User: A tyrosine on a helix of my target, a DUF3139 domain-containing protein from Bacillaceae, sits against two helices of a 70-residue minibinder. What does the site around it favor?

Target: MLKKKKWWIMTIAPLLLVGGLFIYDANLEVYTTKAAGTLVYKNKEYYTGYETYKKFYLNGERNFEIDKLIGKTDNSKFFGFKESVWSIKGESEKEVVFVKGLMIEGVYERR

Starting binder: SAEEYLRILKAIFADPKIRRYYRQYEELEEELKEAAKESDEEADRIFNEQQEVEAKYNQAIGELVDELLN

A model of the two together, with the target as the first chain:
Amino acid sequence: MLKKKKWWIMTIAPLLLVGGLFIYDANLEVYTTKAAGTLVYKNKEYYTGYETYKKFYLNGERNFEIDKLIGKTDNSKFFGFKESVWSIKGESEKEVVFVKGLMIEGVYERR
Amino acid sequence: SAEEYLRILKAIFADPKIRRYYRQYEELEEELKEAAKESDEEADRIFNEQQEVEAKYNQAIGELVDELLN
């Protein structure tokens, strides 16, 4: 019945959503900021530089398609304000990642 | 909570230090676009400078958020 589904949505679904977001955030891989333009993950360094920018951006616009959310950075303890880390379609996530914050983004390549 | 999230988000956009770094980042982006038409060496220098500004921007956000959550 619609009333049973409506009750569930108003009461239980918000709790499941919040719980799911917490579990989801807890399972994201963490990329650590080492220095300007440098991230570290599992002892591997990822760099962004002008050569990487030229490869993935055309006239300041993304020249790639993002794929899936794979991680987060360590710039804040609150999950909603961490930078998100994404894979790129056609690229290995072990070699290239896309990092997006509130207003600023960039592509990082493994060294 | 959604209320707390919006409060923190408003604080981020209102913070003079964060706004200054974001403005610096945007100015360097425009310089980068122009330099990229002429000289890879100059564009590389600007990109590196922009990364230093971005690091300060991100650090300022993280510090503000952590401060507000305490």

Model: That is target Y50, which forms an aromatic patch with Y53. The target also offers F78 and F81, a hydrophobic stretch from L102 to I104, and the acidic E83. The complexes here are modeled, so every structure and binding outcome is a prediction rather than a measurement. Each variant edits the best binder so far, called the parent sequence.

User: What does F13->L/K33->L/E34->A do? Binder F13 rests on target M103, K33 grazes target N59 and G60, and E34 has no steady partner.

Model: Predicted affinity increases, and this becomes the parent sequence. L13 meets target W7 and T11, while L33 settles against target N59 and G60. Either leucine may help by burying nonpolar surface.

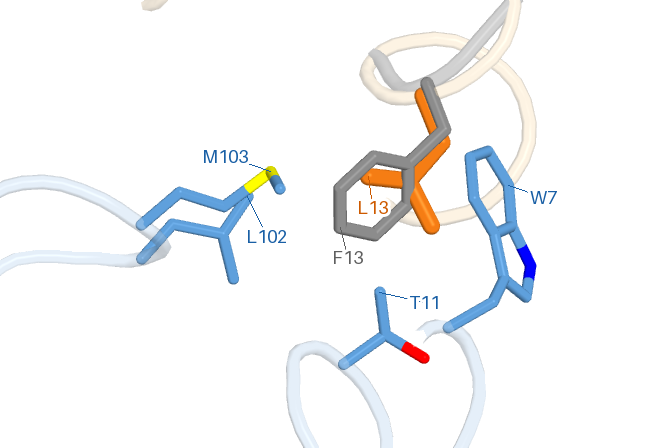
F13->L near target W7, T11, L102 and M103, with the old side chain overlaid in gray, the new one orange and the target blue. The close-ups each come from a single predicted structure, whose polar contacts are dashed; some don't hold up in repeat predictions, and the text doesn't count them.

User: And Y22->F/L32->V/L33->K/V65->P? Y22 touches target M103 and I104, L32 target Y50 and Y53, L33 target N59 and G60, and V65 target F81.

Model: Predicted affinity holds steady, so the parent sequence stays. F22 and V32 keep their partners, K33 loosens and P65 loses contact. Gains elsewhere, including binder A36 against target Y50, may compensate.

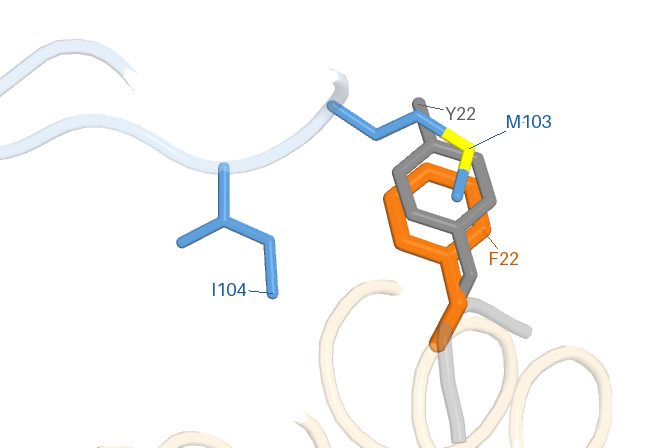
Y22->F beside target M103 and I104.

User: How about D40->M/D44->F/F47->K/Y57->I? The first three surround target Y50, D40 also forms a salt bridge with target K54, and Y57 lies on target I104.

Model: Predicted affinity decreases sharply. No reliable pose emerges, so contacts cannot explain it, though losing a salt bridge and two aromatic rings together is plausibly costly.

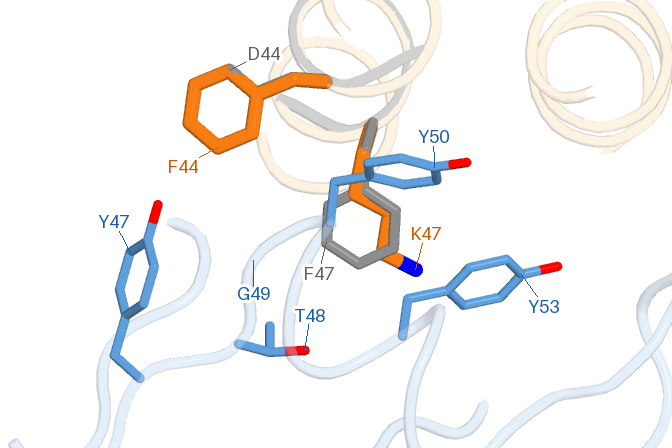
F47->K and D44->F laid onto the earlier pose, by target Y47 to Y50 and Y53.

User: In Y5->R/I12->V/A36->F/E52->K, Y5 starts against target L15, F78, G80 and F81, and I12 against target F81. Binder A36 and E52 skim target Y50 and A36, respectively. What happens?

Model: There is a large decrease in predicted affinity. R5 keeps only target F78. Losing the tyrosine's broad hydrophobic contact may be responsible, even though F36 adds packing against target Y50 and K54.

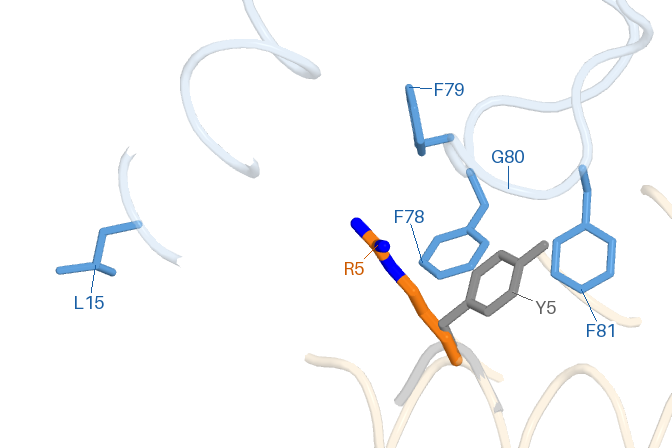
Y5->R near target L15 and F78 to F81.

User: What about L13->F/Y22->R/E54->K/D66->E? L13 touches target W7 and T11, Y22 target M103 and I104, E54 target I104 near E83, and D66 target K77.

Model: Little changes in predicted affinity, and no edit is kept. Binder K54 hydrogen-bonds to target Y108, E66 pairs with target K77, and F13 returns to target M103. R22 gives up most of its packing, perhaps cancelling those gains.

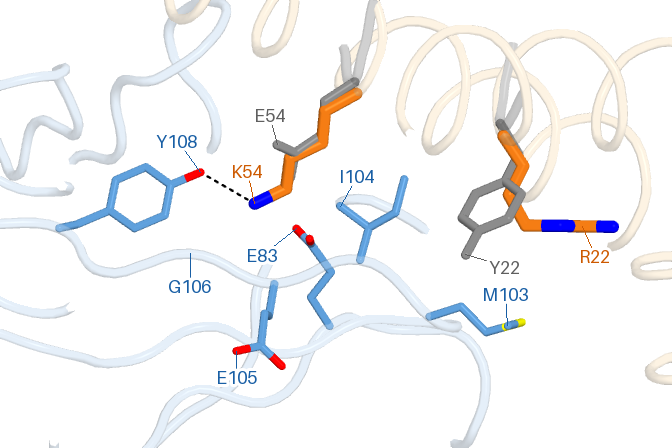
E54->K and Y22->R with target E83, M103, I104 and Y108.

User: And Y5->L/D40->V/N58->Y? Y5 spans the target's F78 and F81 patch, D40 contacts target Y50 and K54, and N58 brushes target N75 and E83.

Model: Predicted affinity decreases greatly. Y58 hydrogen-bonds to target E83, but L5 reaches only target F78, and V40 cannot form the salt bridge. Either loss could matter.

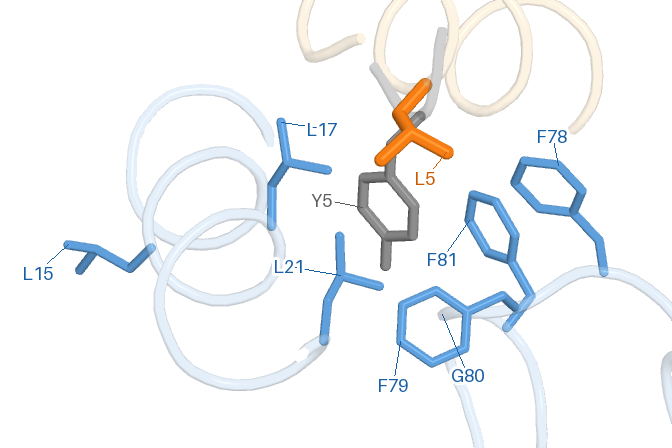
Y5->L near target L15, F78, G80 and F81.

User: What follows from L9->R/L13->M/L32->A? L9 sits among target L15, F81 and L102, L13 on target W7 and T11, and L32 on target Y50 and Y53.

Model: A steep decrease in predicted affinity. M13 finds target L102 and M103, but R9 scarcely engages and A32 falls short of both tyrosines. A charge at position 9 probably suits its oily surroundings poorly.

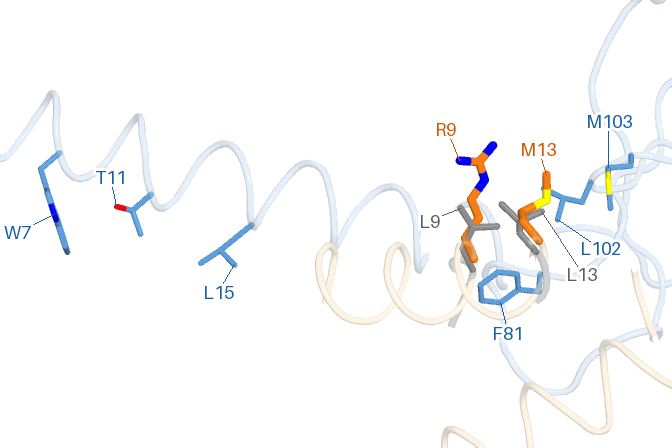
L9->R and L13->M with target L15, F81, L102 and M103.

User: How does I8->S/L9->F/Y25->N fare? I8 and L9 share target F81, L9 also meets target L15 and L102, and Y25 covers target I104.

Model: Predicted affinity is about level with the parent sequence, which stays. S8 still touches target F81, and F9 keeps target F81 and L102. N25 nearly loses contact, possibly offset by new hydrogen bonds from binder Y57 and N58.

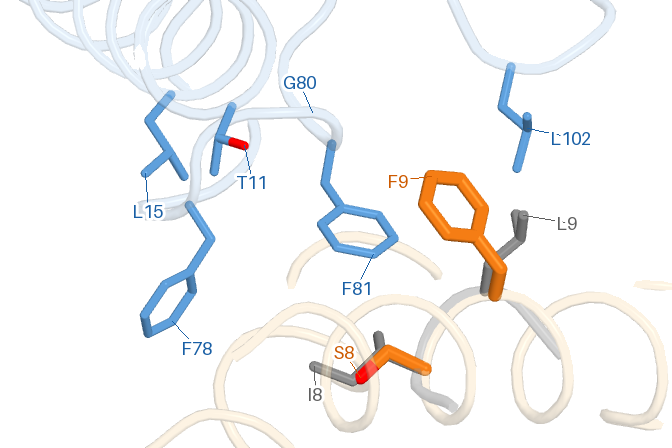
L9->F and I8->S near target F78, F81 and L102.

User: And A43->G/Q51->M/E54->M? The old residues contact target Y50, T48 and I104, respectively.

Model: Here predicted affinity decreases. Both methionines keep those partners, while G43 hardly reaches target Y50. Glycine removes a packing methyl group and tends to destabilize helices, which may explain the cost.

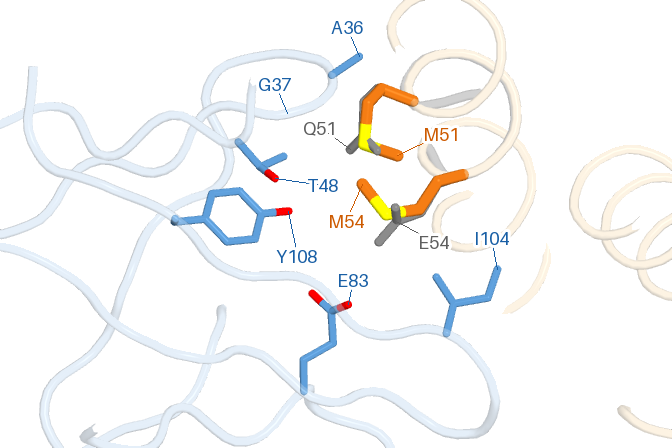
E54->M and Q51->M with target T48, E83 and I104.

User: What of E54->K/A55->Y/V65->A/L69->A? E54 lies on target I104 near E83, and the others touch target A36, F81 and F78, in order.

Model: Predicted affinity increases, and all four edits enter the parent sequence. Binder K54 hydrogen-bonds to target Y108 and the E105 backbone, Y55 spreads over target T33, A35 and A36, and both alanines retain contact. Binder Y57 and N58 gain hydrogen bonds too. Removing repulsion from target E83 probably helps, but E54->K also appears in an earlier neutral variant, so it cannot take sole credit.

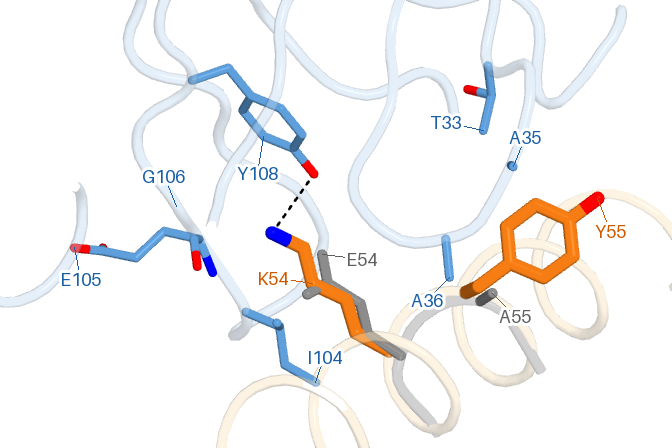
E54->K and A55->Y with target T33, A35, A36, E105 and Y108.

User: What does E4->Q/L32->V/D44->A do? E4 touches target F78, L32 target Y50 and Y53, and D44 target Y50.

Model: It leaves predicted affinity essentially unchanged and is not kept. Q4 loosens, while V32 and A44 still meet target Y50. These positions seem to tolerate modest changes.

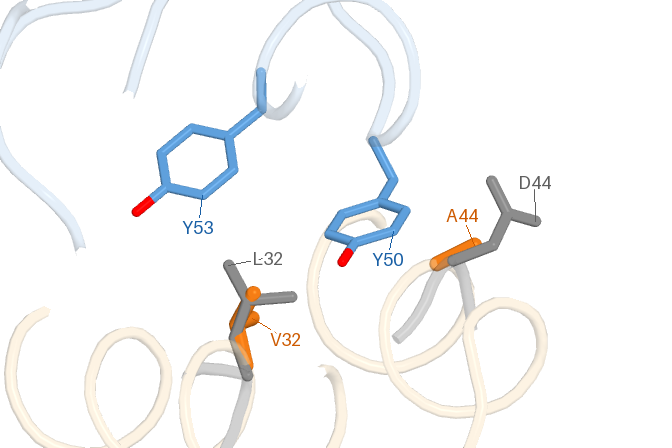
L32->V and D44->A beside target Y50 and Y53.

User: And E4->L/L13->F/Y22->F/Y55->L? E4 meets target F78, L13 now only grazes target L102 and M103, Y22 touches target M103 and I104, and Y55 covers target T33, A35 and A36.

Model: Predicted affinity barely moves, so the parent sequence stands. L4 loosens and L55 keeps only target A36, but F13 packs more closely, perhaps balancing them. F22 again preserves the tyrosine's contacts, suggesting that hydroxyl is dispensable.

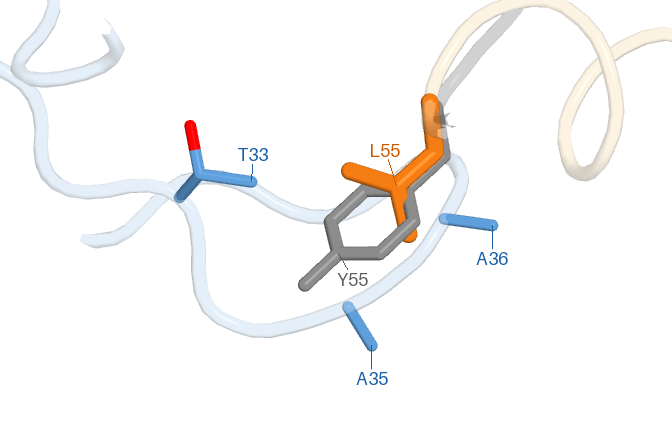
Y55->L near target T33, A35 and A36.

User: How about Y25->K/A36->L/F47->V? Y25 rests on target I104, binder A36 skims target Y50, and F47 covers target T48, G49, Y50 and Y53.

Model: Predicted affinity stays similar, and nothing carries forward. K25 still touches target I104. V47 loses target T48 and Y53, but L36 reaches both target tyrosines, so one helix may supply packing that another gives up.

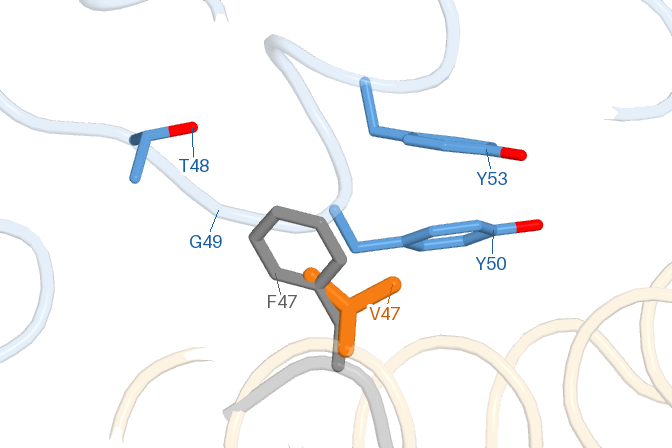
F47->V with target T48, G49, Y50 and Y53.

User: What about E4->Q/Y5->F/L33->K/K54->N? E4 and Y5 sit at the target's F78 patch, and L33 on target N59 and G60. Binder K54 bonds to target E105 and Y108.

Model: Predicted affinity decreases substantially. Q4 and F5 keep their contacts and K33 loosens. N54 loses both hydrogen bonds, and binder Y57 loses its own. Since L33->K is tolerated earlier, these polar losses are plausible causes, though the missing Y5 hydroxyl could also count.

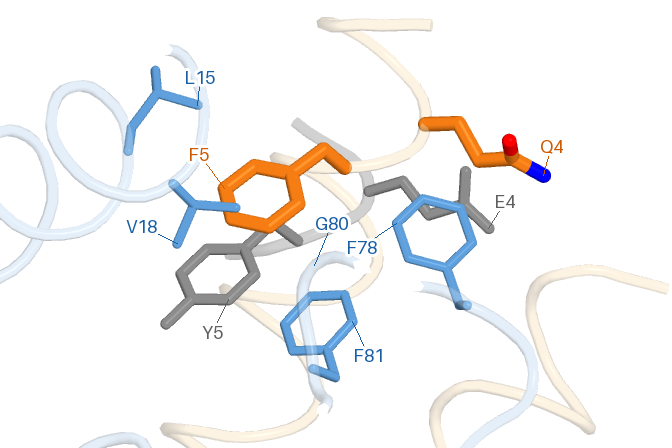
Y5->F and E4->Q near target F78, G80 and F81.

User: And F47->Y/E52->M/K54->H/A65->L? F47 covers the target's Y50 patch, E52 touches target A36, binder K54 bonds to target E105 and Y108, and A65 meets target F81.

Model: There is no clear shift in predicted affinity, and the parent sequence remains. Y47 adds a hydrogen bond to target T48, M52 keeps its partner, and L65 adds target F78. H54 bonds to target E83, which may replace the lysine's bonds.

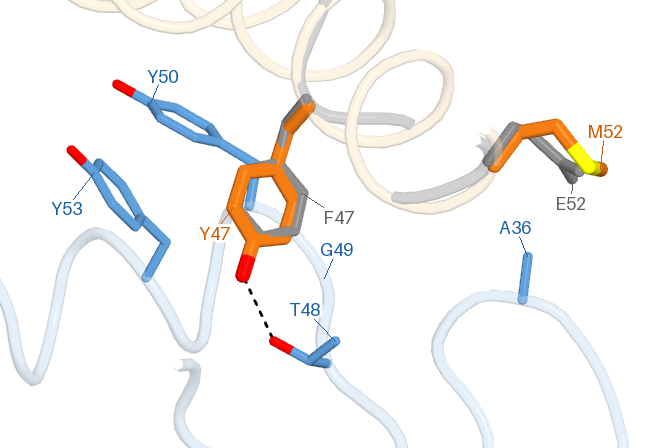
F47->Y and E52->M with target A36, T48, Y50 and Y53.

User: How does L33->F/A36->K/N58->R/G62->K fare? L33 touches target N59 and G60, and N58 hydrogen-bonds to target E83. Binder A36 brushes target Y50, and G62 target N75 and S76.

Model: Predicted affinity decreases. R58 forms a salt bridge with target E83 and both new lysines make contact, but F33 loosens, binder K54 loses its bond to target Y108, and Y55 leaves target T33. The long arginine may crowd its neighbors.

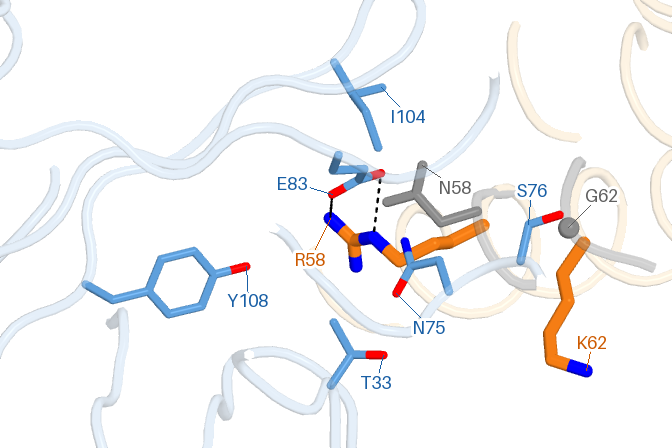
N58->R and G62->K near target T33, N75, S76 and E83.

User: What happens with L9->V/F47->I/Q51->Y/N58->K? L9 contacts target F81 and L102, F47 the target's Y50 patch, Q51 target T48, and N58 target E83.

Model: The decrease in predicted affinity is large. Y51 bonds to target T48 and K58 pairs with target E83, yet V9 loses target L102 and I47 loses target T48. Binder K54 again loses its bond to target Y108. Thinner packing and disturbed hydrogen bonds probably outweigh the gains.

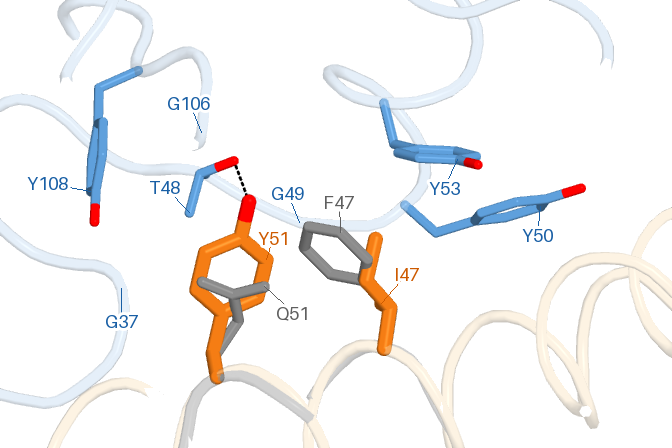
F47->I and Q51->Y, with the old binder overlaid, near target G37, T48, Y50 and Y53.

User: And Y25->F/D40->W/A43->I/Y57->V? Y25 and Y57 share target I104, and Y57 bonds to the target's L102 backbone. D40 and A43 touch target Y50, with D40 bridging to target K54.

Model: Predicted affinity decreases strongly. F25, W40 and I43 keep their packing partners, but the salt bridge disappears and V57 loses target L102. Both losses are likely contributors, and this variant cannot separate them.

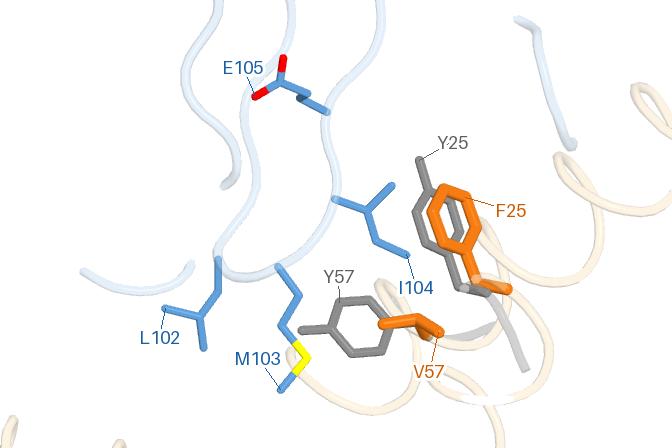
Y57->V and Y25->F beside target L102 to E105.

User: Which design comes out best, and what does this target want?

Model: The best carries F13->L/K33->L/E34->A and E54->K/A55->Y/V65->A/L69->A. Its predicted affinity increases greatly over the start, and its interface is modeled with confidence.

Final binder: SAEEYLRILKAILADPKIRRYYRQYEELEEELLAAAKESDEEADRIFNEQQEVKYKYNQAIGELADELAN

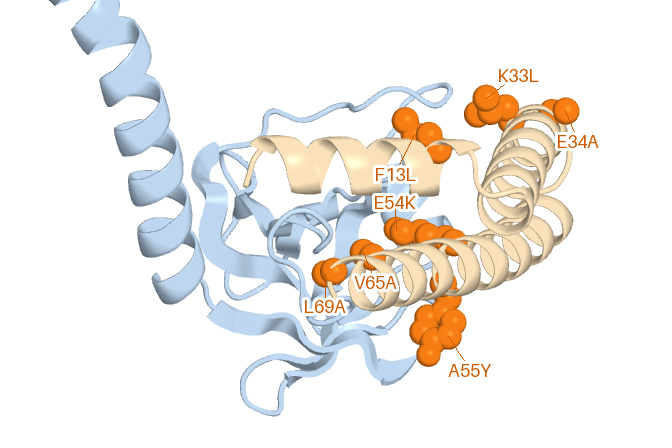
The final complex, with the target pale blue, the binder pale orange and the edited side chains as orange spheres.

The predictions favor hydrophobic coverage of three patches, although grouped edits make each position's role an inference. Binder Y5 and a sizable nonpolar residue at 9, leucine or phenylalanine, cover target F78, F81 and L102. Binder Y57 and a ring at 22 cover target L102 to I104. Around target Y50 and Y53, the models favor alanine at binder 43, leucine or valine at 32, and a ring at 47 unless nearby packing compensates. Binder L33 and Y55 extend the contact but appear replaceable.

Among polar contacts, they favor binder D40 opposite target K54, a compact N58 beside target E83, and lysine or histidine making hydrogen bonds from binder 54. They disfavor variants that replace binder Y5, D40, A43 or Y57, shrink or charge position 9, or enlarge position 58, even when that adds a salt bridge.